# Designing an antibody Fv against a bacterial nucleotidyltransferase

Target nucleotidyltransferase, whose residues carry no prefix: MAGDQPSPLDTASAQVLRELAVRYGVRDIRVFGSRSRGDARPDSDLDLLVRVDYERGVGRRLVRFCLEASRLLGLRVDVVTERSLDPTLHARILREARALP

Starting Fv, with heavy (H:) and light (L:) chains each numbered sequentially: VH: DVQLQESGPSLVKPSQTLSLTCSVTGDSLSNFSWSWIRKFPGNRLEYMGYVLLLGTTYYNPSLKSRISITRDTSKNQYYLDLNSVTTEDTATYYCANLKLTYWGQGTLVTVSA VL: DIVLTQSPATLSVTPGNSVSLSCRASQSVSNYLHWYQQKSHESPRLLIKFASTRLSGIPSRFSGSGSGTDFTLSINSVETEDFGMYFCQQMLQAPVTFGGGTKLEIK

Predicted complex (target, then binder):
Amino acid sequence: MAGDQPSPLDTASAQVLRELAVRYGVRDIRVFGSRSRGDARPDSDLDLLVRVDYERGVGRRLVRFCLEASRLLGLRVDVVTERSLDPTLHARILREARALP
Amino acid sequence: DVQLQESGPSLVKPSQTLSLTCSVTGDSLSNFSWSWIRKFPGNRLEYMGYVLLLGTTYYNPSLKSRISITRDTSKNQYYLDLNSVTTEDTATYYCANLKLTYWGQGTLVTVSA
Amino acid sequence: DIVLTQSPATLSVTPGNSVSLSCRASQSVSNYLHWYQQKSHESPRLLIKFASTRLSGIPSRFSGSGSGTDFTLSINSVETEDFGMYFCQQMLQAPVTFGGGTKLEIK
């Protein structure tokens, strides 16, 4: 990696998200949007791309994940899955998505 | 308002385990993740570690084999155990939330023979 | 480890004058730099988060600036209640580190 990009998130917040992922059945959390591009302000939304098993109740679990993440991190957290992405945005988001630090 | 209060011994002998309790009032432990910090003589601060809601811990590598942070949500308390102390562990110990916006008042622990 | 170097170590000031306190990081912490005040016989208190965001209840005479490696805490028109220790702290990555502090004292 030639250049250092700003981390999309601090390590303690990343650990909080990992713990919540276990609780709510969320996997492969990646950051996209302004935080992955390095042009975010500290109070910018946290945009997350995640994987889930599509089974009954997944919608409620994702809503709870977002609410708990927002409360614990003090940020607005938005979550999408690949299935929920607009096809026209799909490639860009996948390209810019970065793993949690 | 959230309030944190450290308690435990003020004097510990070398080679013993330093054990401290943080009691939380005004909110539940389940609403925050929790940290321990210490301040040495000479005003140097050291972040010791944290425990998260489901029990995930982080320990400062300088302490990792000696430190344990645990919690008891039924008592609204969390704990610091620091094993095998030496006089270099003499410090004021603080409990705080993960983001360090709420701090306890601190307790001085002296390690002395 | 990210080392935070604060300067000066001690700053003597007459109440009413303004001061600036410096914190330099050994590598970029972006704006994940926070400032704490600790008065005599008190616990540390968070003043400024993320380099420049003042917490609710903190007087407007406190302000923070900088990003990357160079950060400044400014206190306009220092009041007698402001004397004490000031620490910077990064929590971007482990290990979490603090600066060595600046003591603000009456001249």

Every structure here is a computed model, and every binding outcome is a prediction rather than a measurement.

## 1. L:p.Met91Lys

Should you prioritize L:p.Met91Lys, in CDR-L3, when choosing binders to make? No, predicted binding falls. The methionine grazes target Asp10 and Ala12, while the lysine only grazes Asp10, forming no salt bridge. A charge without a partner may be costly here, despite new contacts from L:Ser28 to Asp4 and L:Leu92 to Ser7. The starting Fv remains the working design.

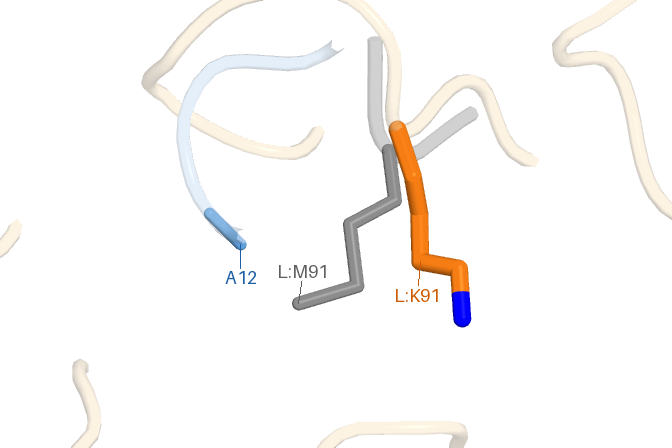
L:p.Met91Lys near target Ala12, with the old side chain gray, the new one orange and target residues blue. These views use one predicted model apiece and draw its polar contacts as dashes; only those that persist from model to model count as bonds in the text.

## 2. H:p.Tyr50Leu

How would you characterise the outcome of H:p.Tyr50Leu, in CDR-H2? Predicted binding is severely impaired, and the swap is dropped. The tyrosine rests against Ala12, on a target helix. With leucine, the complex cannot be modelled reliably, so there are no new contacts to compare. The broad aromatic ring may provide support that a smaller, branched side chain cannot.

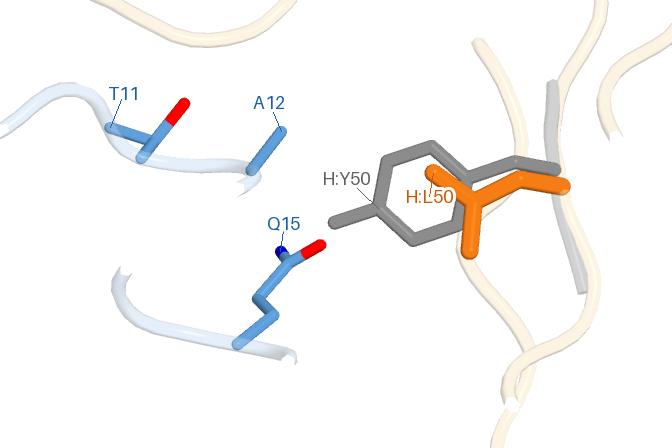
H:p.Tyr50Leu with target Thr11, Ala12 and Gln15.

## 3. L:p.Asn31Ser

Is the L:p.Asn31Ser variant going to bind worse? No, about equally, by prediction. In CDR-L1, asparagine skims the target's loop residue Pro42, and serine sits more snugly against it. L:Leu92 also gains a backbone hydrogen bond to Thr11. Either small polar residue seems acceptable, and the working design keeps asparagine.

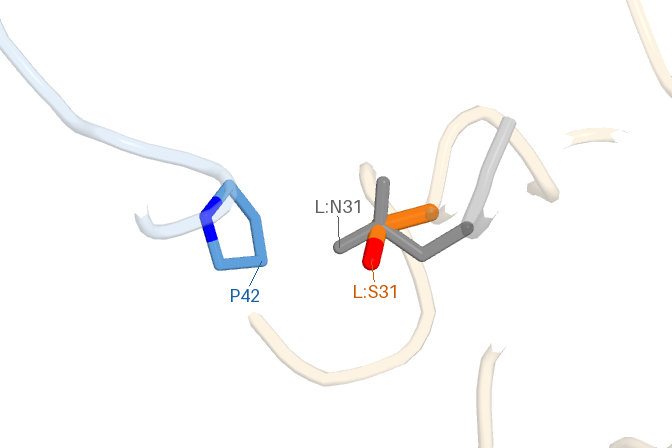
L:p.Asn31Ser beside target Pro42.

## 4. L:p.Met91Ala

Does L:p.Met91Ala enhance binding? No, predicted binding is essentially unaltered, so methionine stays. Alanine keeps the faint contact with Asp10 and loses the one with Ala12, while L:Ala94 gains a backbone hydrogen bond to Thr11. Since most of this side chain is dispensable, lysine's earlier setback probably reflects the charge it adds.

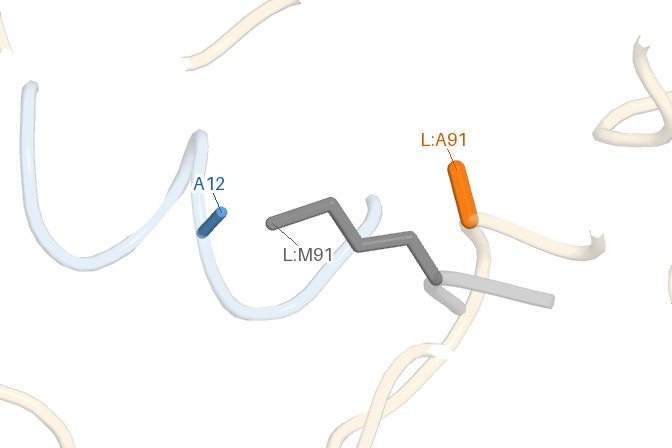
L:p.Met91Ala near target Ala12.

## 5. H:p.Leu54Lys

Is H:p.Leu54Lys, in CDR-H2, worse at binding than the working design? Yes, it is predicted to be worse, and leucine is retained. Both residues lie against Glu19 and make a backbone hydrogen bond to it. Lysine, however, forms no salt bridge with Glu19 and brings its positive charge up against Arg23. Repulsion plausibly outweighs a new contact between H:Asn31 and Arg71.

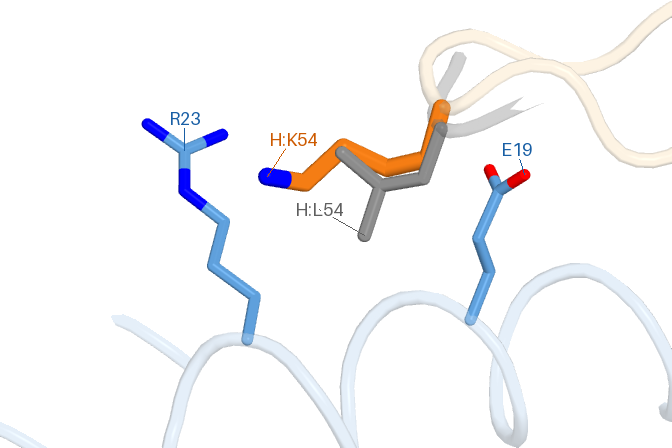
H:p.Leu54Lys with target Glu19 and Arg23.

## 6. H:p.Lys99Arg and L:p.Ala94Asn

Do H:p.Lys99Arg and L:p.Ala94Asn together favour binding or disfavour it? They favour it in the prediction, and both enter the working design. In CDR-H3, arginine preserves lysine's salt bridge with Asp10 and hydrogen bond to Ser13. In CDR-L3, asparagine brushes Thr11, as alanine does, and just reaches Gln15. Arginine's flat guanidinium group may suit the carboxylate better, but the contacts change little and neither swap can be credited alone.

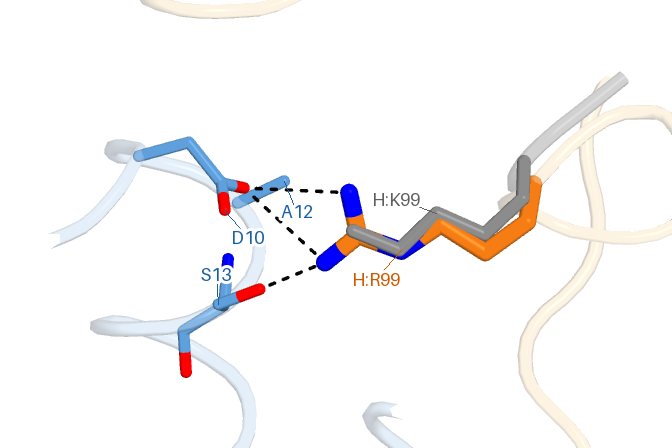
H:p.Lys99Arg with target Asp10, Ala12 and Ser13.

## 7. H:p.Leu53Met

Should H:p.Leu53Met move up your list of binders to make? There is no particular reason, as predicted binding is about the same. This CDR-H2 residue keeps its backbone hydrogen bond to Glu19 and its hydrophobic contact with Leu72, although neighbouring H:Leu54 loses touch with Val22. Similarly sized nonpolar side chains seem interchangeable here, and leucine stays.

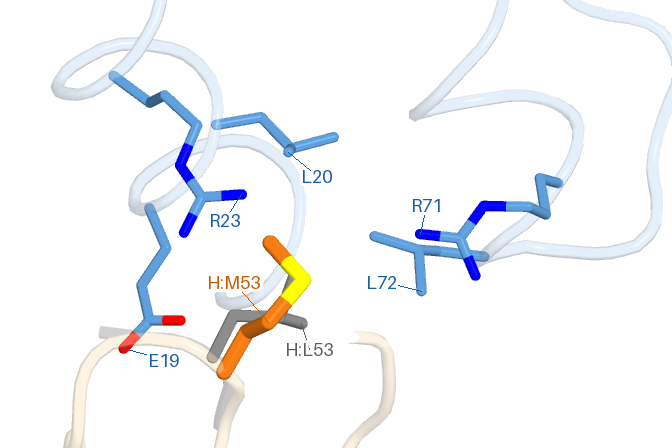
H:p.Leu53Met among target Glu19, Leu20, Arg23, Arg71 and Leu72.

## 8. H:p.Leu98Tyr and L:p.Phe50Tyr

What outcome would you expect from H:p.Leu98Tyr with L:p.Phe50Tyr? Modelled binding is greatly impaired, and neither is kept. Beforehand, H:Leu98 in CDR-H3 lightly contacts Val16, and L:Phe50 in CDR-L2 lightly contacts Pro42. Afterwards, no trustworthy arrangement of the complex emerges. A bulky ring near Val16 could crowd the interface, or either new hydroxyl could lack a partner, but the two swaps cannot be separated.

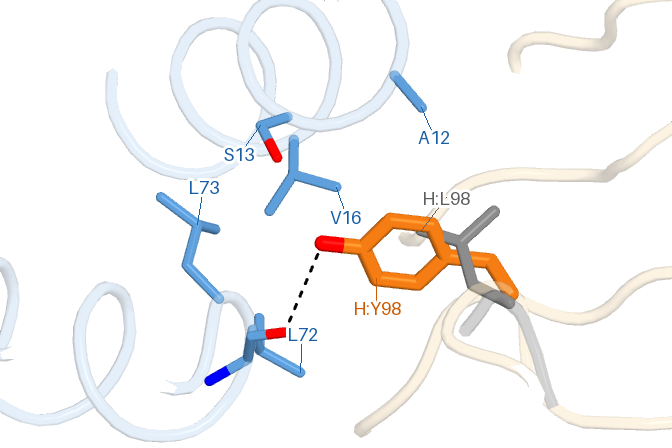
H:p.Leu98Tyr with target Ala12, Ser13, Val16, Leu72 and Leu73.

## 9. H:p.Ser33Ala

Is the H:p.Ser33Ala variant going to bind the target worse? No, it is predicted to bind better, and it becomes the working design. In CDR-H1, serine just reaches Val16, whereas alanine just reaches Leu72. Removing a hydroxyl beside these nonpolar residues may let the surfaces settle together. Elsewhere, H:Leu53 now leans on Arg23 and framework residue L:Lys49 hydrogen-bonds to the Gly74 backbone, though H:Thr56 no longer nestles against Glu19.

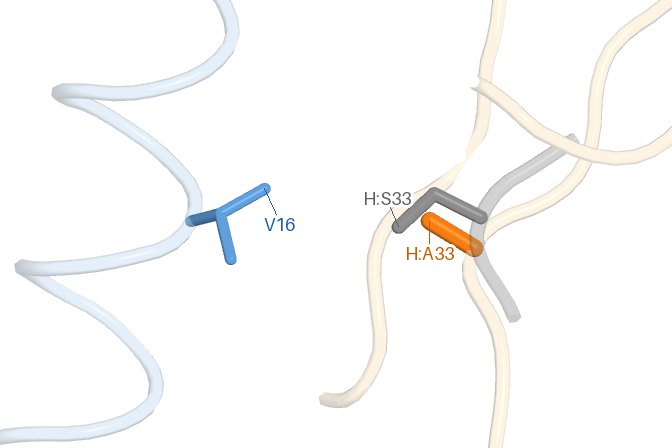
H:p.Ser33Ala near target Val16.

## 10. L:p.Asn94His

Does L:p.Asn94His strengthen binding? No, the prediction hardly moves, and asparagine stays. Histidine makes fuller contact with Thr11 than asparagine does, but H:Tyr50 loses its packing against Gln15. The gain and the loss may simply cancel.

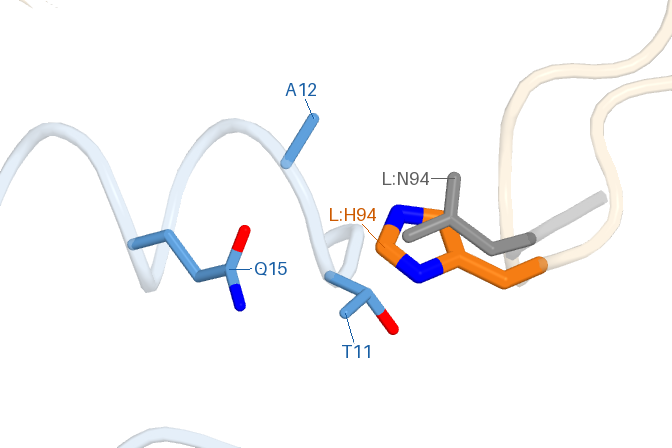
L:p.Asn94His with target Thr11, Ala12 and Gln15.

## 11. H:p.Leu52Ile, H:p.Leu98Ile and L:p.Asn31Ser

Is a variant with H:p.Leu52Ile, H:p.Leu98Ile and L:p.Asn31Ser worse than the working design? Yes, its predicted binding is weaker, and all three are discarded. H:Ile52, in CDR-H2, covers Gln15, Val16 and Glu19 as leucine does. H:Ile98 adds a faint touch of Ala12 to that of Val16, and L:Ser31 skims Pro42 but no longer Arg41.

The larger changes lie nearby. H:Gly55 and H:Thr56 lose backbone hydrogen bonds to Glu19, and H:Leu53 shifts its packing from Arg23 to Glu19. New contacts from H:Ser30 to Arg23 and H:Phe32 to Arg71 apparently do not compensate. The serine swap is neutral alone in variant 3, so suspicion falls on the isoleucines, whose branching near the backbone may disturb the loops.

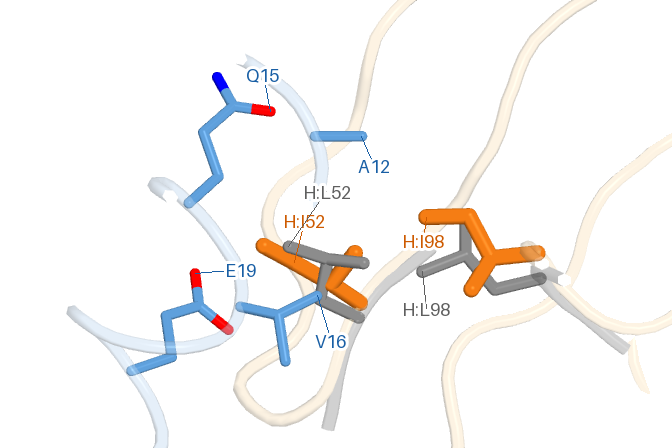
H:p.Leu52Ile and H:p.Leu98Ile with target Ala12, Gln15, Val16 and Glu19.

## 12. L:p.Phe50Ser, L:p.Met91Arg and L:p.Asn94Val

Does combining L:p.Phe50Ser, L:p.Met91Arg and L:p.Asn94Val help binding or hinder it? It hinders predicted binding, so the working design stands. L:Phe50, which by now lies against Leu75, gives way to a serine that meets Pro42 instead. L:Arg91 only grazes Asp10, echoing the earlier lysine, while L:Val94 sits closer against Thr11.

H:Thr56 and L:Asn31 gain packing on Glu19 and Pro42 respectively, but H:Arg99 loses its bonds to Asp10 and Ser13, and L:Lys49 loses its bond to Gly74. Those polar losses could explain the decline, though no single swap can be blamed.

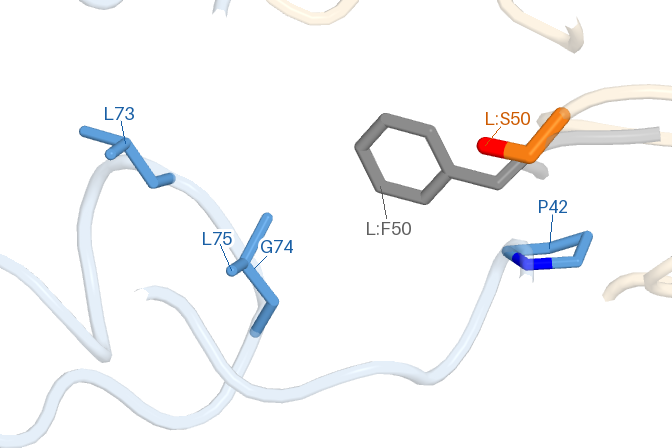
L:p.Phe50Ser with target Pro42, Leu73, Gly74 and Leu75.

## 13. H:p.Asn31Arg, H:p.Phe32Tyr and H:p.Leu52Phe

Should you prioritize H:p.Asn31Arg, H:p.Phe32Tyr and H:p.Leu52Phe together? Yes, predicted binding rises, and all three join the working design. In CDR-H1, H:Arg31 keeps asparagine's backbone hydrogen bond to Arg71, lies along that residue despite their like charges, and adds a salt bridge with Glu68. H:Tyr32 presses against Arg71, where phenylalanine only skirts Arg71 and Leu72. H:Phe52 extends leucine's coverage of Gln15, Val16 and Glu19 to Ala12.

H:Ser30 and H:Leu53 also gain backbone hydrogen bonds to Arg23, and H:Leu53 reaches Leu20. In exchange, H:Tyr50 lets go of Gln15, and H:Gly55 loses its backbone bond to Glu19. The new charge pair and broader aromatic contact plausibly drive the gain, but the credit belongs to the set.

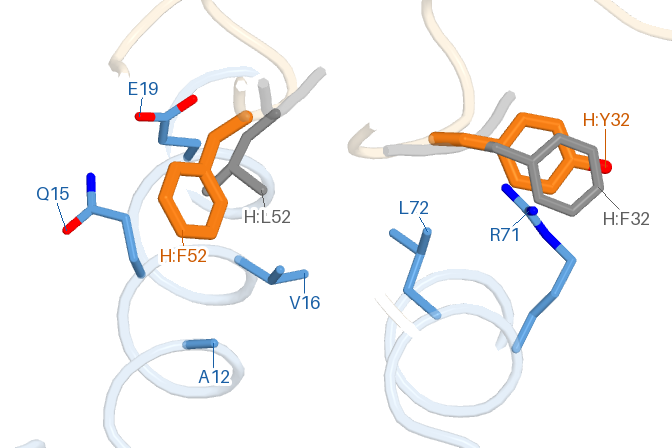
H:p.Leu52Phe and H:p.Phe32Tyr with target Ala12, Gln15, Val16, Glu19, Arg71 and Leu72.

## 14. H:p.Tyr50Arg and L:p.Thr53Ser

How would you describe the effect of H:p.Tyr50Arg with L:p.Thr53Ser? Predicted binding is impaired, and the pair is set aside. Old and new residues alike make only glancing contact, H:50 with Ala12 and L:53, in CDR-L2, with Pro42. H:Arg99 even gains packing against Leu72, and L:Phe50 against Pro42, so the contacts do not explain the decline. Together with variant 2, it hints that H:Tyr50 has a structural role.

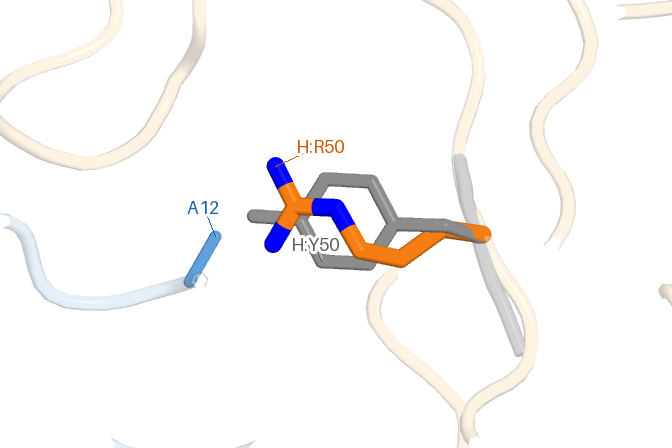
H:p.Tyr50Arg near target Ala12.

## 15. H:p.Leu54Tyr

Is the H:p.Leu54Tyr variant going to bind worse? Yes, far worse in the prediction, so leucine stays. Tyrosine keeps the backbone hydrogen bond and packing at Glu19 but trades Val22 for Arg23. Meanwhile, H:Leu53 loses both its hydrogen bond and its packing at Arg23. Lysine also reaches Arg23 from this position, which suggests that longer side chains intrude there even without a charge.

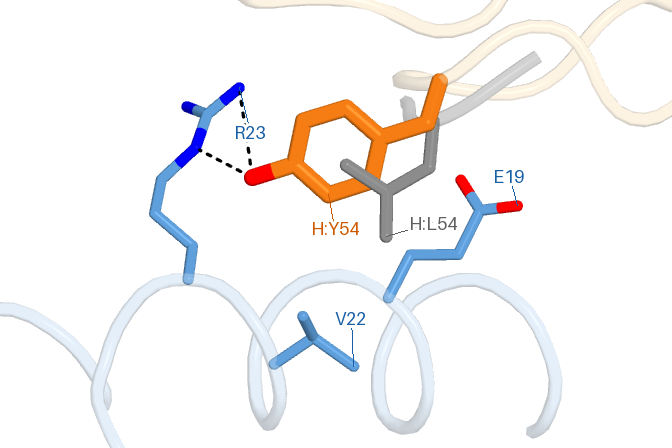
H:p.Leu54Tyr with target Glu19, Val22 and Arg23.

## 16. H:p.Arg31Thr, H:p.Phe52Arg and H:p.Thr56Lys

Do H:p.Arg31Thr, H:p.Phe52Arg and H:p.Thr56Lys enhance binding? No, they sharply reduce predicted binding, and none is carried forward. The Fv is modelled in a different position on the target. H:31 leaves Glu68 and Arg71 for target Tyr54. H:52 abandons the helix from Ala12 to Glu19, pairing with Asp78 and touching Val80. H:56 exchanges its hydrogen bond to Glu19 for salt bridges with Asp45 and Asp47. The swaps probably dismantle the original fit, and fresh salt bridges on an acidic patch do not make up for it.

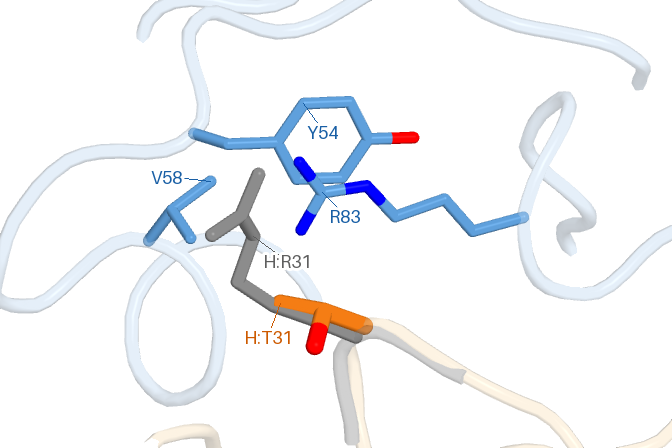
H:p.Arg31Thr, with the old binder laid onto the new pose, near target Tyr54, Val58 and Arg83.

## What this target wants from a binder

The best design is variant 13, which has a confidently modelled interface and is predicted to bind far better than the starting Fv. It carries H:p.Asn31Arg, H:p.Phe32Tyr, H:p.Ser33Ala, H:p.Leu52Phe, H:p.Lys99Arg and L:p.Ala94Asn.

Final sequence: VH: DVQLQESGPSLVKPSQTLSLTCSVTGDSLSRYAWSWIRKFPGNRLEYMGYVFLLGTTYYNPSLKSRISITRDTSKNQYYLDLNSVTTEDTATYYCANLRLTYWGQGTLVTVSA VL: DIVLTQSPATLSVTPGNSVSLSCRASQSVSNYLHWYQQKSHESPRLLIKFASTRLSGIPSRFSGSGSGTDFTLSINSVETEDFGMYFCQQMLQNPVTFGGGTKLEIK

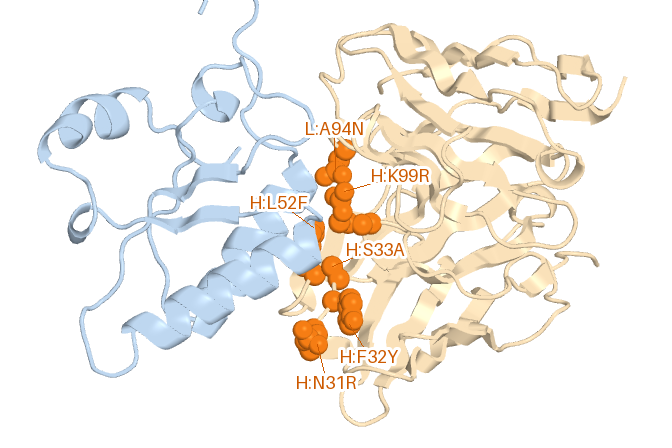
The whole final complex, with the target pale blue, the binder pale orange and side chains that differ from the start as orange spheres.

The predictions favour a largely nonpolar CDR-H2 laid along the target helix from Ala12 to Arg23. H:Phe52 covers the helix face, leucine or methionine at H:53 meets Leu72, and H:Leu54 fits against Glu19 and Val22. Glu19 accepts hydrogen bonds from this loop's backbone and from H:Thr56. In CDR-H1, the favoured combination is arginine at H:31 for Glu68, tyrosine at H:32 against Arg71 and a small, nonpolar alanine at H:33.

Around that core, H:Leu98 meets Ala12, L:Tyr32 and L:Leu92 hold the loop from Leu9 to Thr11, and L:Lys49 and L:Phe50 engage Gly74 and Leu75. H:Arg99 arrives in a favourable pair, although its salt bridge with Asp10 is not among the final model's main contacts. L:31 and L:94 tolerate some variety.

The predictions disfavour replacing H:Tyr50, placing lysine or tyrosine at H:54, and adding positive charge at L:91. Changes to H:Leu98 or L:Phe50 also warrant caution, though they are tested only in combinations. Overall, the models favour closer coverage of the existing site that preserves the hydrogen bonds to Glu19 and Arg23.